# Designing a minibinder against an Xaa-Pro aminopeptidase

Our target is an Xaa-Pro aminopeptidase from Thermoprotei, a type of enzyme that removes a peptide's first residue when proline comes second. The site is a broad surface of helices and loops, mixing charged and hydrophobic patches. Every structure and binding effect we discuss is a computed prediction, with no laboratory measurement behind it.

Target sequence: MLDKIKENYDAVYLTNPTNIFYLTNVSIISTERPFALIIPVNGSPIAFSPSVEKNHIEYRNSMGGGIISNFYYYFDYPGEVHPLNKVVDLIKELKIKSIALDNPLGANPIWGYKGPNLSELLKKEGINVGKVEDLINEMRLIKSEEEIELIRESGKWASRAIRVAMDLIQENKWDWEIAIDASKQVLHEMNKNFSPYLPLRESIGLIVGFRGQVGEFSSYPHALVSERAIRKGDVLGIGSGPEIGGYYSELERTLIYGKPSEKVLNYFNKMLELRKEAFDTLRPNIKASDVDKAVMEKAKKLKVEEFIRHHTGHGLGLEGHEPPFLDVGYDVILKPGMVVSIEPGIYNDYGGFRHSDTVLITKNGNELLTNFPDEDLII

Starting binder, 68 residues: SFSFDFDGEWTEEVNKAFEEYQKNFTEEDRKKNRKYKGKLFRKIRLKALLQLLGEDHEELQEALKKVD

At the outset, the binder's second helix runs from the target's acidic Glu146 and Glu153, past Tyr22 and Asn25, to Val12 and Met139. Its first helix lies near the target's Arg163 and Phe372. Each candidate is made from the best design so far, which we call the reference, and compared with it.

## Y21R and L49M

Under Y21R and L49M, predicted binding to the target is worse. In the reference, the binder's Tyr21, in the first helix, hydrogen-bonds to the target's Asn371 and Phe372 and rests against Pro373. Its Leu49, in the second helix, touches the target's Leu23. The candidate cannot be placed reliably, so we have no new contacts to inspect and cannot separate the mutations.

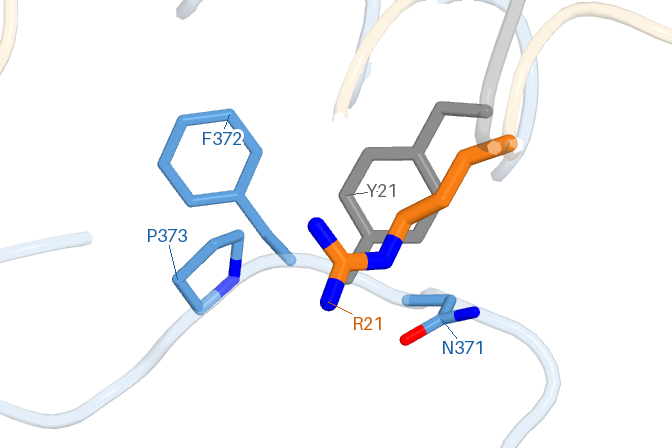
Y21R beside the target's Asn371, Phe372 and Pro373, with the old side chain gray, the new one orange and target residues blue. Each close-up shows one of several predicted models, with close polar atoms joined by dashes; a bond that most other predictions lack is treated as absent in the text.

## F41E

The F41E variant shows far better predicted binding. The binder's Phe41, in the second helix, lies against the target's Asn25, Leu200 and Gly245. Glutamate keeps only Asn25, but now hydrogen-bonds to it. The binder also shifts, bringing its Phe2 onto the target's Leu150, Glu153 and Phe194, and its Lys32 away from the like-charged target Lys156. A polar partner for Asn25 seems to favor a better overall fit. This becomes our reference.

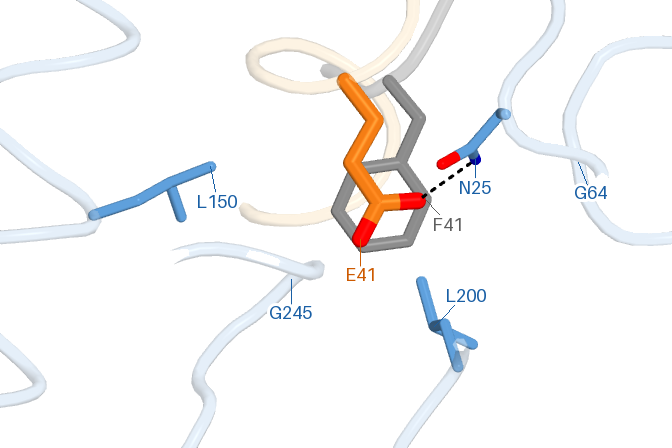
F41E with the target's Asn25, Leu200 and Gly245.

## E41D and K43R

With E41D and K43R, the binder is a far weaker predicted hit than the reference. Both sit in the second helix. Asp41 still touches the target's Asn25 but loses the hydrogen bond, perhaps because it is one carbon shorter. Arg43 forms a salt bridge with the target's Glu146, which Lys43 merely touches in this reference. Yet the binder moves and its Phe2 loses its contacts. We cannot assign the loss to either mutation alone.

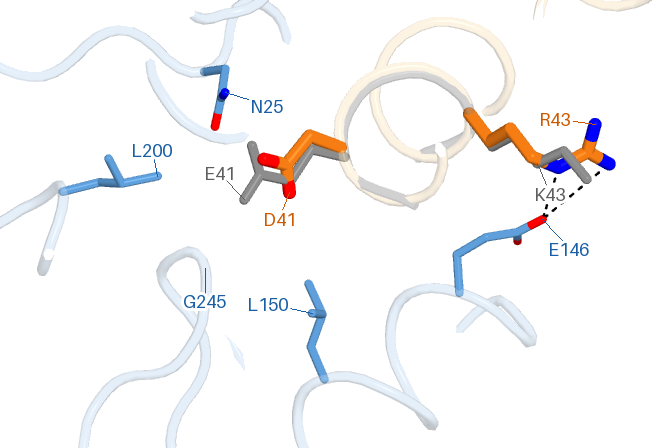
E41D and K43R with the target's Asn25 and Glu146.

## R45Y

Next is R45Y, a predicted regression from the reference. From the second helix, the binder's Arg45 lies along the target's Phe21 to Asn25 and Ile67, hydrogen-bonding to the backbone of Phe21 and Tyr22. Tyrosine leaves those two residues and bonds to the backbone of the target's Gly64. The binder shifts, again dislodging its Phe2, so the bulky ring may fit only by displacing the binder.

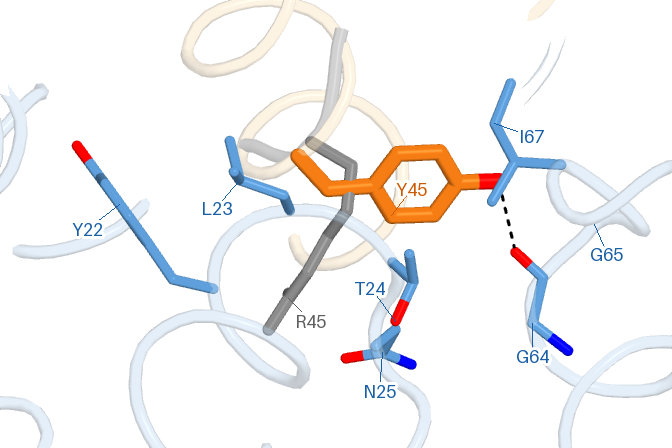
R45Y with the target's Tyr22 to Asn25, Gly64 and Ile67.

## D7Q

The D7Q variant's predicted affinity probably sinks below the reference. Neither side chain at this binder loop position holds a lasting target contact, so direct contacts do not explain the result. The effect may be indirect: the binder's Trp10 trades the target's Ser159 and Arg160 for Pro373, and its Asn15 loses a hydrogen bond to Arg160.

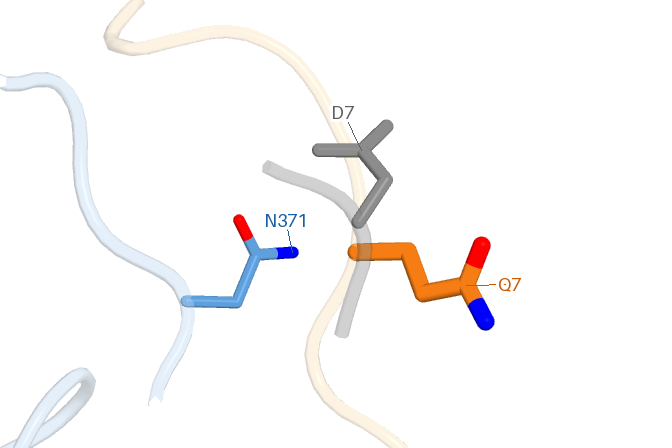
D7Q with the target's Asn371.

## I44L

I44L is a large predicted loss for binding. The binder's Ile44, in the second helix, nestles among the target's Tyr22, Glu146, Glu147 and Tyr247. With leucine, no dependable binding arrangement emerges. The two side chains are equal in size but branch at different carbons, which suggests that shape matters here, beyond hydrophobicity.

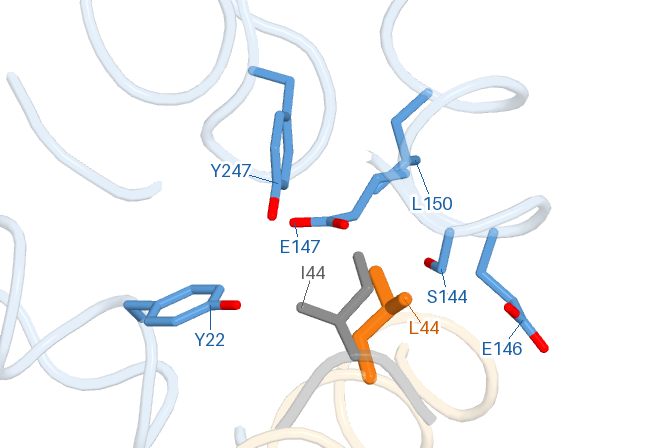
I44L with the target's Tyr22, Glu146, Glu147 and Tyr247.

## K43E

Under K43E, binding is predicted to be far worse. The binder's Lys43 rests against the target's Glu146, and the mutation puts two negative charges side by side. Repulsion is the likely cause, and the binder's Glu41 also loses its hydrogen bond to the target's Asn25.

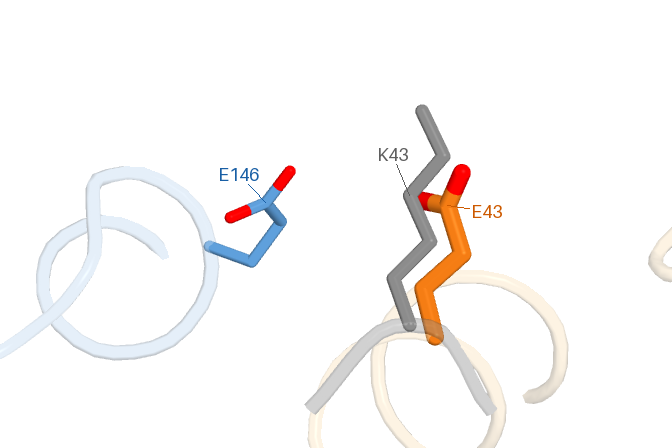
K43E with the target's Glu146.

## E41L

The E41L variant shows much poorer computed binding. Leucine cannot hydrogen-bond through its side chain, and it leaves the target's Asn25 for Gly245. The binder moves, and its Phe2 comes away. Phenylalanine, aspartate and leucine all lack glutamate's bond to Asn25, so this position appears to need both polarity and reach.

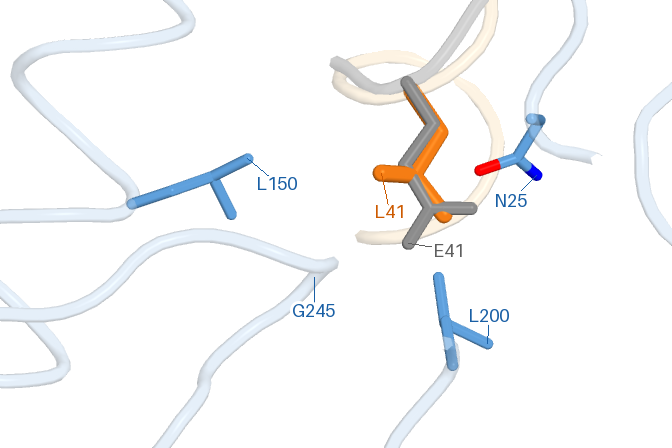
E41L with the target's Asn25 and Gly245.

## E9P and N15D

With E9P and N15D, the binder is a stronger predicted hit. Its loop residue Glu9 only grazes the target's Pro373, whereas Pro9 sits against Asn371 and Phe372 and may stiffen the loop. In the first helix, Asp15 turns a hydrogen bond with the target's Arg160 into a salt bridge and touches Arg163, though it also nears the like-charged Asp167.

The binder's Glu19 now pairs with Arg160 too, and its Trp10 gains a backbone hydrogen bond to the target's Asn371. Either mutation could be responsible, and both enter the new reference.

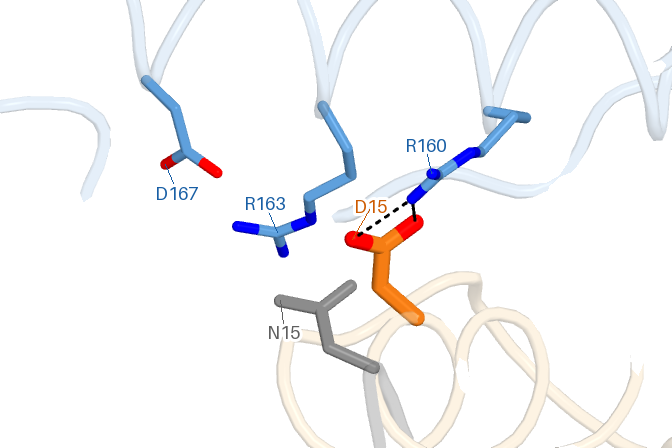
N15D with the target's Arg160, Arg163 and Asp167.

## Q22L

Then comes Q22L, a predicted improvement on the reference. At this first-helix position, both side chains touch the target's Glu189, and the backbone hydrogen bond to Lys192 persists. Leucine gives up a hydrogen bond to the target's Asn193, but the binder's Asn33 gains one. That exchange may offset the loss, though the contacts do not fully explain the gain. We carry Leu22 forward.

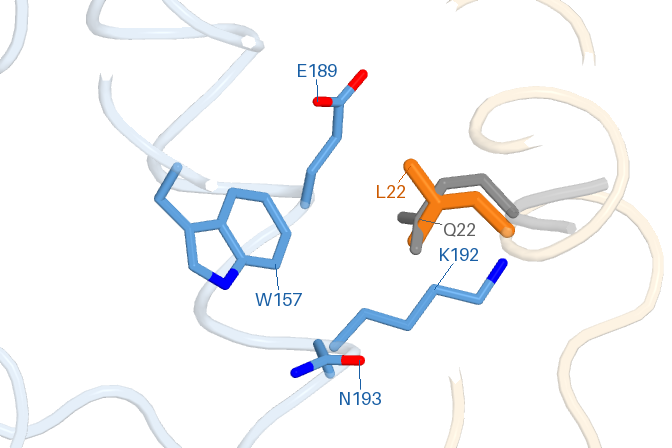
Q22L with the target's Glu189, Lys192 and Asn193.

## L22Q and D56A

With L22Q and D56A, predicted affinity probably falls far below the reference. No trustworthy placement is found. L22Q undoes our previous mutation, while D56A removes the binder loop's salt bridge with the target's Lys6. The previous reference already carries Gln22 and docks, and differs from this candidate only at position 56. That points to the missing salt bridge as the likelier problem.

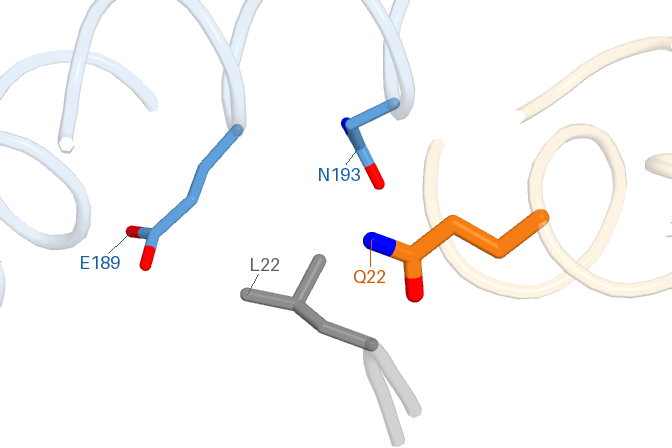
L22Q, with the variant laid onto the earlier design's pose, beside the target's Glu189 and Asn193.

## F25R and A48N

Together, F25R and A48N are a predicted loss for binding. The binder's Phe25, between its helices, lies on the target's Lys192 and Asn193, while arginine only brushes Asn193. In the second helix, Asn48 keeps alanine's contact with the target's Tyr22 and adds hydrogen bonds to it. Elsewhere, the binder's Asp5 loses its salt bridge to the target's Lys156. The new bonds apparently fail to compensate, but neither mutation is tested alone.

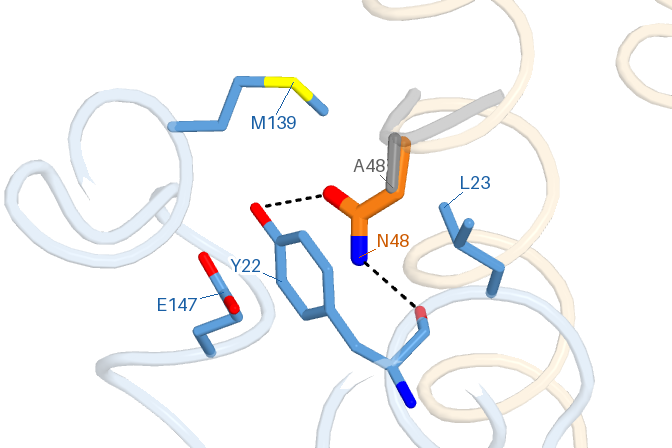
A48N with the target's Tyr22, Leu23, Met139 and Glu147.

## F25I and R45P

Under F25I and R45P, predicted binding is essentially unaffected. The binder's Ile25 preserves the contacts with the target's Lys192 and Asn193. Pro45 loses arginine's hydrogen bonds and the target's Tyr22, but still touches Leu23 to Asn25 and Ile67. Those bonds thus seem dispensable in this pairing, which fits bulk being the trouble with tyrosine. The reference stays.

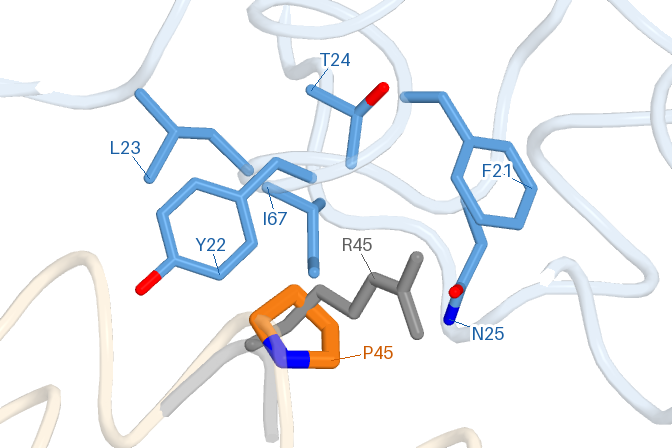
R45P with the target's Phe21 to Asn25 and Ile67.

## What this target wants

The best design carries E9P, N15D, Q22L and F41E. It has a confidently modelled interface and far better predicted binding than the start.

Final binder: SFSFDFDGPWTEEVDKAFEEYLKNFTEEDRKKNRKYKGKLERKIRLKALLQLLGEDHEELQEALKKVD

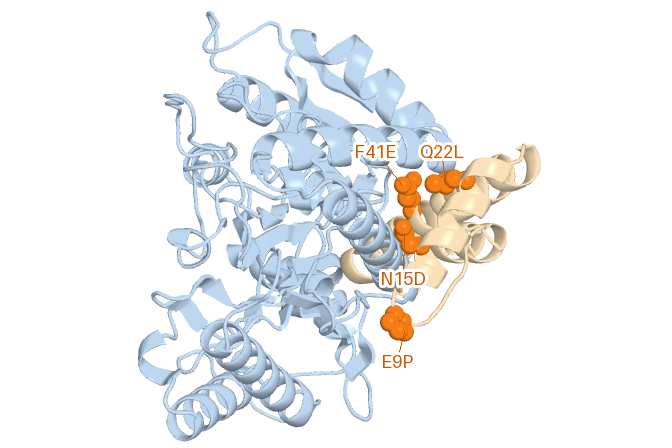
The final complex, with the target pale blue, the binder pale orange and side chains that differ from the start as orange spheres.

Along the binder's second helix, the predictions favor glutamate at 41 to reach the target's Asn25, lysine at 43 beside Glu146, and isoleucine at 44 against Tyr22 and Tyr247. Arginine suits position 45, although proline is tolerated alongside Ile25. Beyond the helix, they favor keeping Asp56 opposite the target's Lys6.

Toward the binder's N-terminus, they favor Asp7, Pro9 together with an Asp15 facing the target's Arg160, Leu22 against Glu189, and probably a hydrophobic residue at 25. They disfavor a hydrophobic side chain at 41, negative charge at 43, leucine at 44 and tyrosine at 45. Even an added salt bridge or hydrogen bond can come with weaker predicted binding when contacts elsewhere slip.